Student: What surface does this nanobody cover on its target, a Pleckstrin homology domain-containing protein from an unclassified Bacillus?

Target: MDYQKHLLTGEEILDFEYDKRVGLFISNRRIFKMEVVPHRRDNIISIPLSKIVKVSLTGNGGDLNIWTASGNFQYLFNHKPYKGDKIINRLLELIC

Starting nanobody: EVQLVESGGGLVEAGGSLRLSCVASGLTSSIRSMAWFRQVPGQEREFVSHIIRSTGRTYYADSVKGRFTISRDNAKNAMYLQMNELKPDDTAVYYCAADRGVYLRPSDLSNVDFWGQGTQVTVSS

The predicted pose of the binder on its target:
């Protein structure tokens, strides 16, 4: 998974999780979901750290929910539900 | 569904102490954080303190830092607020709150999953 080409100037990846063709990345600036689509450009969905209000887990810890003022964004941790707590703790270190 | 019941409010003289308790019942395994908020009539609810159940990490509003201590007892599904050096400005209804997530910006009240009924704290001068 070639995430480096999507980095902003001065952006450093601090933590990540991925499963097959979908990855979740935490940087010093944002959390973003990257999907590698065969024969197409990568699909990127980003939330700046400054816009995150709340982070929650549903689906027995398999569903990470990231809340902003305008709604929420969900990422699924297939077969690795305990990794949601890892991501929450990492976000707490960066923002709080 | 989660239910929250606060207790321990009352009347106390300035400089005194109170200990608030909040007990959660129902589907409590989904709760990741608990918090205390307070409200003076005619004002918005104000964040007081927050605790993350898994790590015990705590956060405090500047107005209470050093005087209030939040703690939890996960075995009893309970959260406590020890309030020392109470001031008349601490007079408010205190609310227990619980959430299936954690607040990264503790001043945002719009996303709280569960609220208690509130308990009155009155600090006389």
């Amino acid at each position: 998974m070639d995430y480096q080409k999507h980095l902003l100037t001065g952006e450093e990846i601090l933590d990540f999780e991925y499963d097959k063709r979908v990855g979740l990345f935490i940087s010093n600036r944002r959390i973003f979901k990257m999907e590698v689509v065969p024969h197409r450009r990568d699909n990127i969905i980003s939330i700046p750290l400054s816009k995150i209000v709340k982070v929650s887990l549903t689906g027995n810890g398999g569903d990470l929910n990231i809340w902003t003022a305008s709604g929420n964004f969900q990422y699924l941790f297939n077969h690795k539900p305990y990794k949601g707590d890892k991501i929450i703790n990492r976000l707490l270190e960066l923002i709080c | 569904e989660v239910q929250l019941v606060e207790s321990g409010g009352g009347l106390v003289e300035a400089g005194g102490s109170l200990r608030l308790s909040c007990v959660a019942s129902g589907l409590t395994s989904s709760i990741r954080s608990m918090a205390w908020f307070r409200q003076v009539p005619g004002q918005e609810r104000e964040f007081v303190s927050h605790i993350i159940r898994s790590t015990g990490r705590t956060y405090y509003a500047d107005s209470v830092k050093g005087r209030f201590t939040i703690s939890r007892d996960n075995a009893k599904n309970a959260m406590y607020l020890q309030m020392n050096e109470l001031k008349p400005d601490d007079t408010a209804v205190y609310y227990c709150a619980a959430d299936r997530g954690v607040y990264l910006r503790p001043s945002d009240l719009s996303n709280v999953d569960f609220w208690g009924q509130g308990t009155q704290v009155t600090v006389s001068s």

Tutor: It covers a strand and a neighboring helix. With both chains numbered sequentially, binder V102 and L104 in CDR3 form backbone hydrogen bonds with target V55 and V53. All binding effects here are estimated from structural models, with no experimental test.

Student: What about R57L with D108I? Binder R57 grazes target L92 and E93, and D108 rests on target V53.

Tutor: The pair is predicted to be harmless, with no gain, so the starting design remains the incumbent. The leucine meets target C96 and the isoleucine target A69, while binder V102 loses target I88. These changes may offset each other.

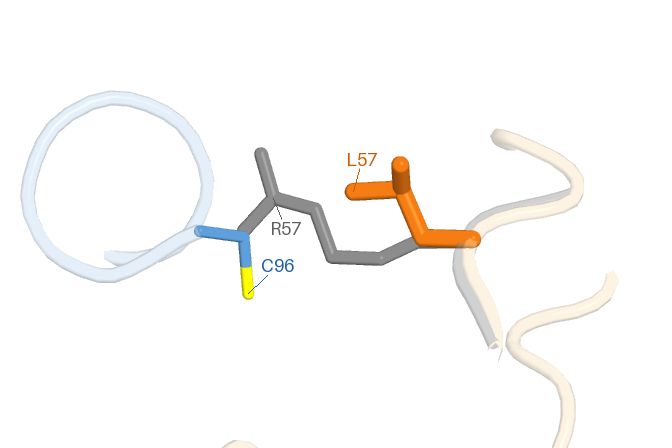
R57L near target C96, with the old binder overlaid on the new pose, the old side chain gray, the new orange and target residues blue. Throughout, dashed lines are the polar contacts of just the one model drawn; the description keeps to bonds found in a majority of the models.

Student: And R32K with Y103W? Binder R32 hydrogen-bonds to target L57's backbone and forms a salt bridge with target D85; Y103 lies against target K54.

Tutor: This mutant is predicted to bind more tightly and becomes the incumbent. K32 holds no steady contact, and binder I52 loses target L92. W103 stays on target K54, where a broader ring might cover more of the lysine's hydrocarbon stem, but neither edit is isolated.

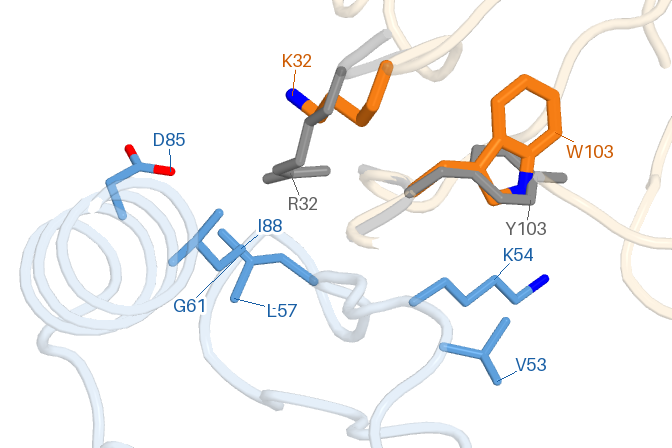
R32K and Y103W with target V53, K54, L57, D85 and I88.

Student: Y59F with N111A? Binder Y59 touches target C96; N111 touches target K54 and hydrogen-bonds to it through its backbone.

Tutor: Predicted affinity holds level, and the incumbent stays. Those contacts all survive, suggesting that neither the hydroxyl nor the side-chain amide contributes much.

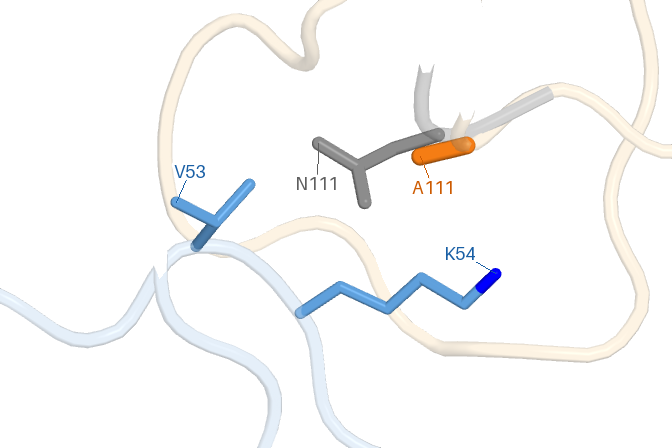
N111A beside target V53 and K54.

Student: R100P with V112Q, in CDR3? Binder R100 brushes target S56, and V112 has no stable contact.

Tutor: Predicted affinity rises, so both carry forward. P100 skims target S56 and L57, and Q112 remains unengaged. Binder K32, I52 and S54 gain target L57, C96 and N89 respectively, while Y59, D99 and V102 each lose a contact. Proline may stiffen the loop favorably, though its share is unknown.

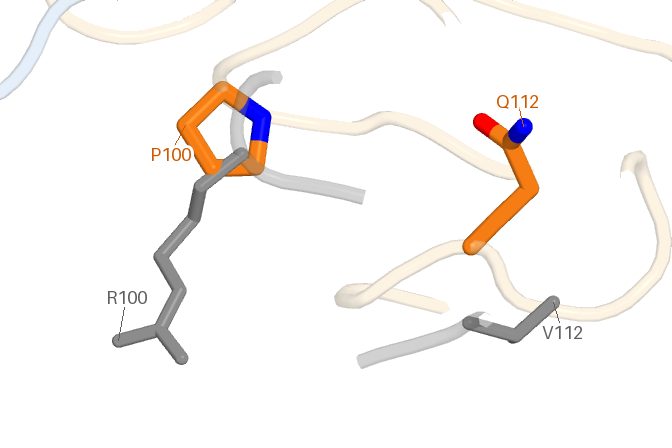
R100P and V112Q, with no target residue close enough to draw.

Student: R53W, in CDR2? That arginine has no lasting hold on the target.

Tutor: It is predicted to be harmless but no improvement, and is not kept. The tryptophan finds no partner either, which probably explains the indifference.

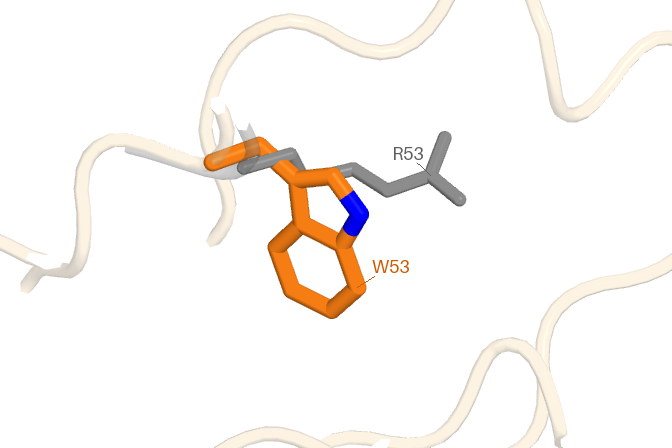
R53W, with no target residue within drawing range.

Student: What about K32R with P100R? Binder K32 leans on target L57, and P100 lightly touches target S56 and L57.

Tutor: The mutant is expected to be a far weaker binder and is dropped. No reliable pose emerges. Both arginines were in the starting design, so their effect seems to depend on the edits around them.

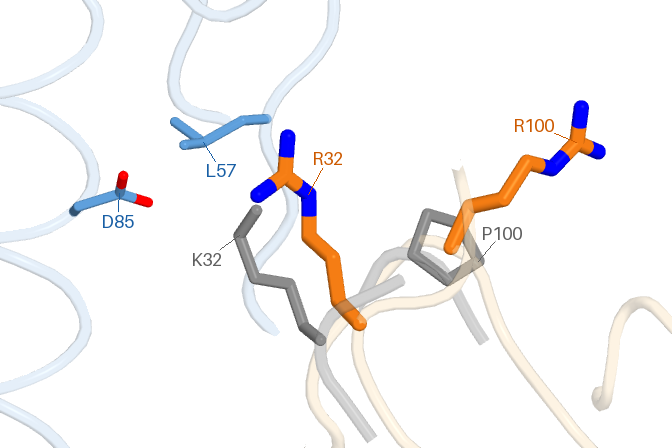
K32R and P100R with target L57 and D85.

Student: W103I with L104M? Binder W103 covers target V53 and K54; L104 nestles against target I52, V53 and I95.

Tutor: This one is predicted to bind more weakly, so the incumbent stands. I103 retains only target K54. M104 keeps the backbone bond and touches target V53, K54, V55, I95 and C96, but loses target I52. The missing ring or methionine's flexibility could be responsible.

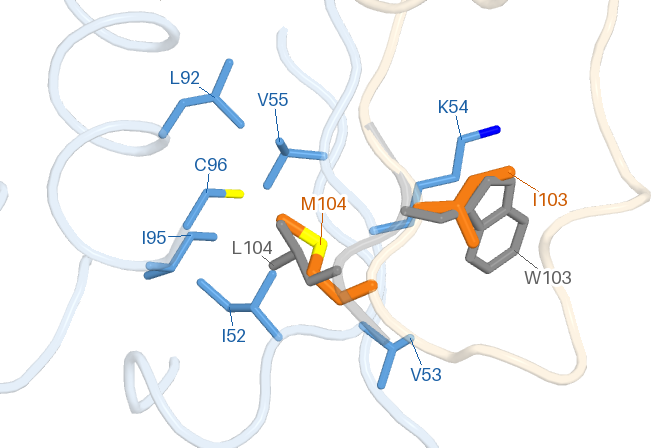
W103I and L104M against target I52 through V55, L92, I95 and C96.

Student: I52V, S54Y and L109F together? Binder I52 touches target C96, S54 hydrogen-bonds to target N89, and L109 has no steady partner.

Tutor: The trio is predicted to be helpful and gives a new incumbent. Y54 lies on target N89 and E93, hydrogen-bonding to the glutamate, while V52 and F109 make no steady contact. Binder K32 gains target I88, and T55 gains target L92. Tyrosine's reach along the helix is a plausible cause, though not separable from the other edits.

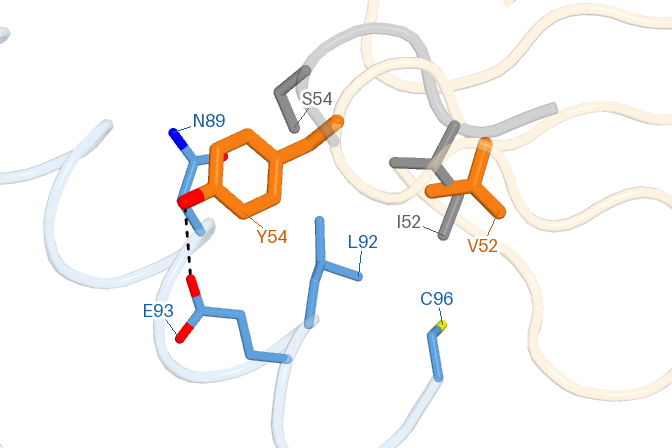
I52V and S54Y near target N89, L92, E93 and C96.

Student: G101L? This binder glycine just skims target K54, V55 and S56.

Tutor: Predicted affinity falls sharply, and glycine stays. The mutant has no dependable pose. Presumably a leucine cannot fit so close to the strand, or the loop needs glycine's backbone freedom.

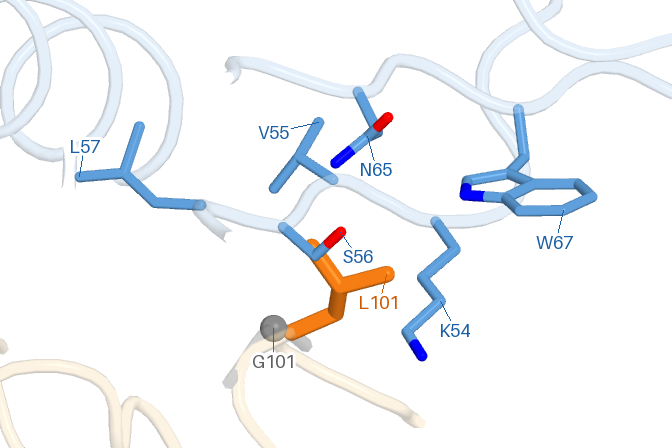
G101L overlaid on the earlier pose, with target K54 through L57, N65 and W67.

Student: S30W, in CDR1? The serine makes only glancing contact with target L57.

Tutor: This mutant is expected to be a stronger binder and takes over as the incumbent. W30 has no steady target contact, so the contacts leave the gain unexplained.

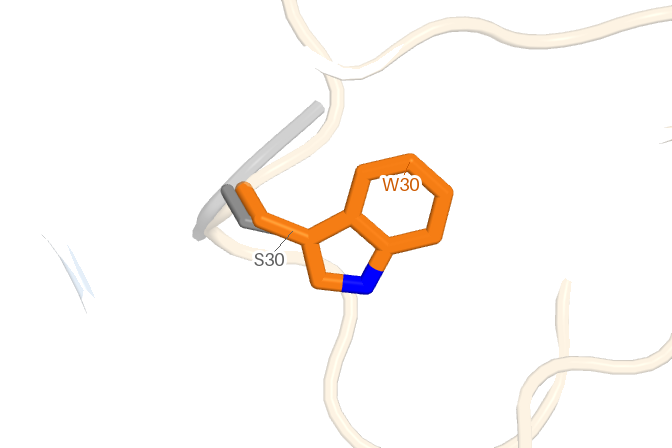
S30W, with no target residue near enough to show.

Student: T55R with D113Y? Binder T55 sits on target L92, and D113 grazes target K54.

Tutor: They are predicted to be very harmful and are discarded. R55 forms a salt bridge with target E93 in place of the L92 contact, and Y113 holds nothing. Perhaps the new bridge cannot repay the lost packing, or removing a negative charge near target K54 is costly.

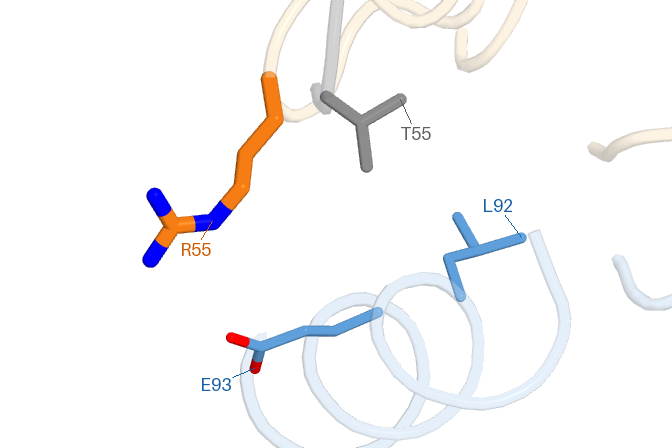
T55R beside target L92 and E93.

Student: L104W alone? Binder L104 still meets target I52, V53 and I95, with its backbone bond to V53.

Tutor: The mutant is predicted to bind far more weakly, so leucine stays. No convincing pose is found. The rigid indole is probably too bulky for this hydrophobic spot between strand and helix.

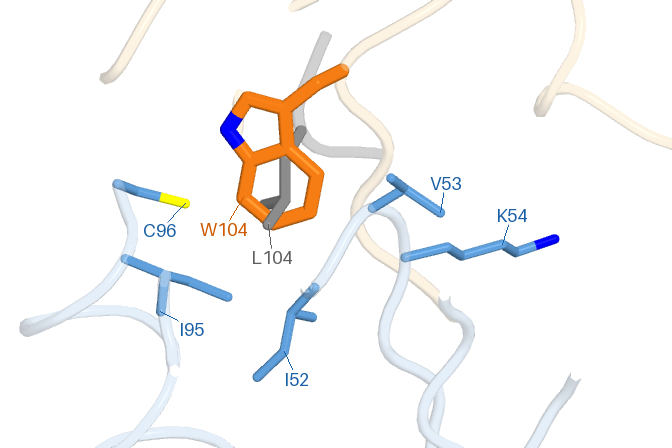
L104W among target I52, V53, K54, I95 and C96.

Student: D99Q with R105F? Binder D99 forms a salt bridge with target K54, and R105 brushes target V53.

Tutor: Predicted affinity falls steeply, leaving the incumbent in place. The pose becomes uncertain. Glutamine lacks the charge to pair with lysine, a likely cost, but the phenylalanine may also contribute.

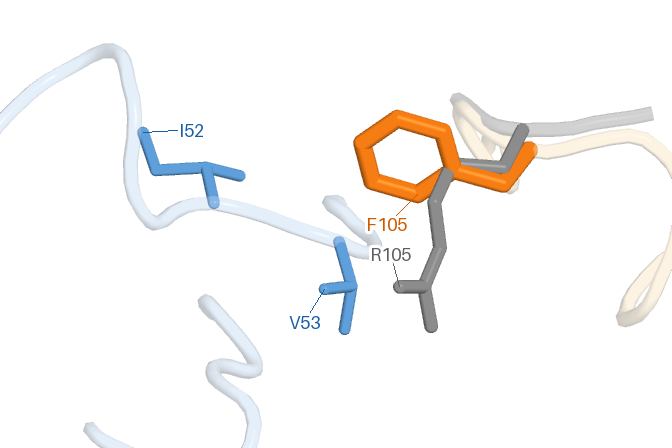
R105F near target I52 and V53.

Student: V102T with L104F? Binder V102 bonds to target V55's backbone and touches target L92; L104 sits against target I52, V53 and I95.

Tutor: This is expected to be a much weaker binder, and neither edit is kept. No trustworthy pose results. Threonine may put a hydroxyl against a greasy surface, and phenylalanine may crowd the leucine's place.

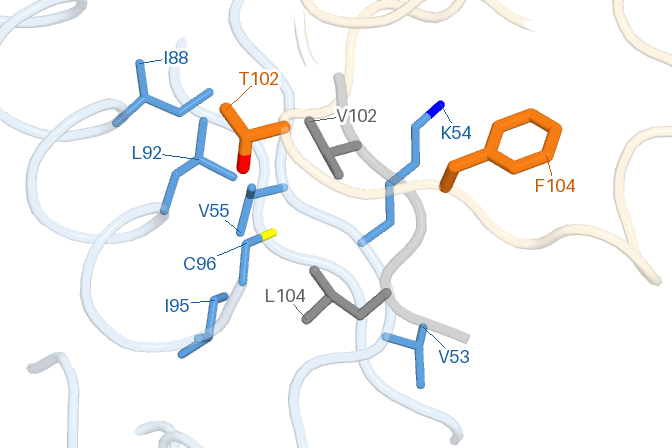
V102T and L104F overlaid on the earlier pose, with target V53, V55, I88, L92 and I95.

Student: Y54W with G101L? Binder Y54 lies on target N89 and hydrogen-bonds to target E93, while G101 skims the strand.

Tutor: The pair is predicted to be severely harmful and is set aside. The model cannot place it with confidence. G101L alone has a similar predicted effect, so this says little about Y54W.

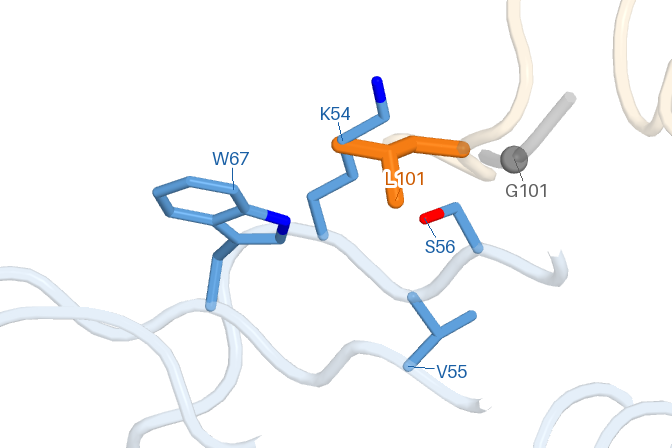
G101L overlaid on the earlier pose, with target K54, V55, S56 and W67.

Student: P100M, L104N and R105S? Binder P100 now has a backbone bond with target L57 and touches target T58. L104 keeps its hydrophobic contacts, and R105 grazes target V53.

Tutor: This mutant is predicted to bind much more weakly, and the incumbent holds. It has no settled pose. A polar asparagine likely suits the leucine's surroundings poorly, and losing proline may loosen the loop, but the blame cannot be divided.

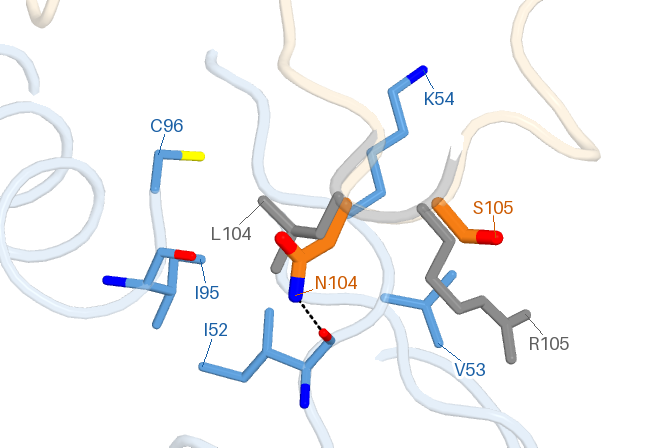
L104N and R105S near target I52, V53, K54, I95 and C96.

Student: Which design comes out best?

Tutor: The one carrying S30W, R32K, I52V, S54Y, R100P, Y103W, L109F and V112Q. It is predicted to bind far more tightly than the start, with a confidently modeled interface.

Final nanobody: EVQLVESGGGLVEAGGSLRLSCVASGLTSWIKSMAWFRQVPGQEREFVSHIVRYTGRTYYADSVKGRFTISRDNAKNAMYLQMNELKPDDTAVYYCAADPGVWLRPSDFSNQDFWGQGTQVTVSS

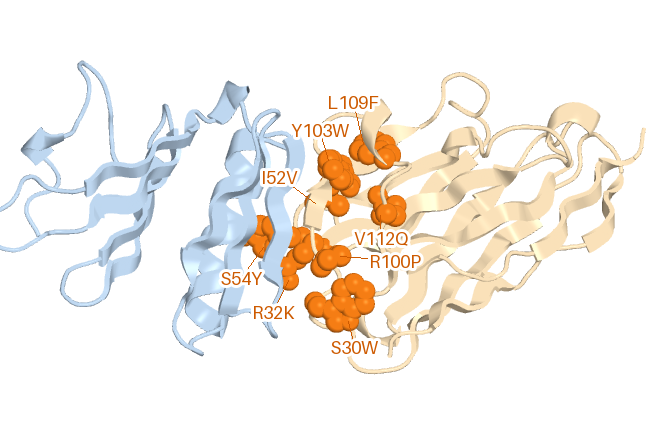
The final complex, with the target pale blue, the binder pale orange and side chains that differ from the start as orange spheres.

Student: So what does this target want from a binder?

Tutor: The predictions favor a CDR3 running along its strand, with binder P100, V102 and L104 making backbone bonds to target L57, V55 and V53. They favor glycine at binder 101, a small hydrophobe at 102 against target L92, a broad ring at 103 over target V53 and K54, and leucine at 104 against target I52 and I95.

Around that core, binder D99 pairs with target K54, and K32 with target D85. On the helix, binder Y54 reaches target E93 and T55 rests on target L92. Many of these preferences rest on combined edits, and the predicted benefit of binder W30 remains unexplained.

The clearest things to avoid are leucine at binder 101 and tryptophan at 104. More tentatively, the predictions disfavor polar side chains at 102 or 104, losing the charge at 99, and trading the packing at 55 for a salt bridge.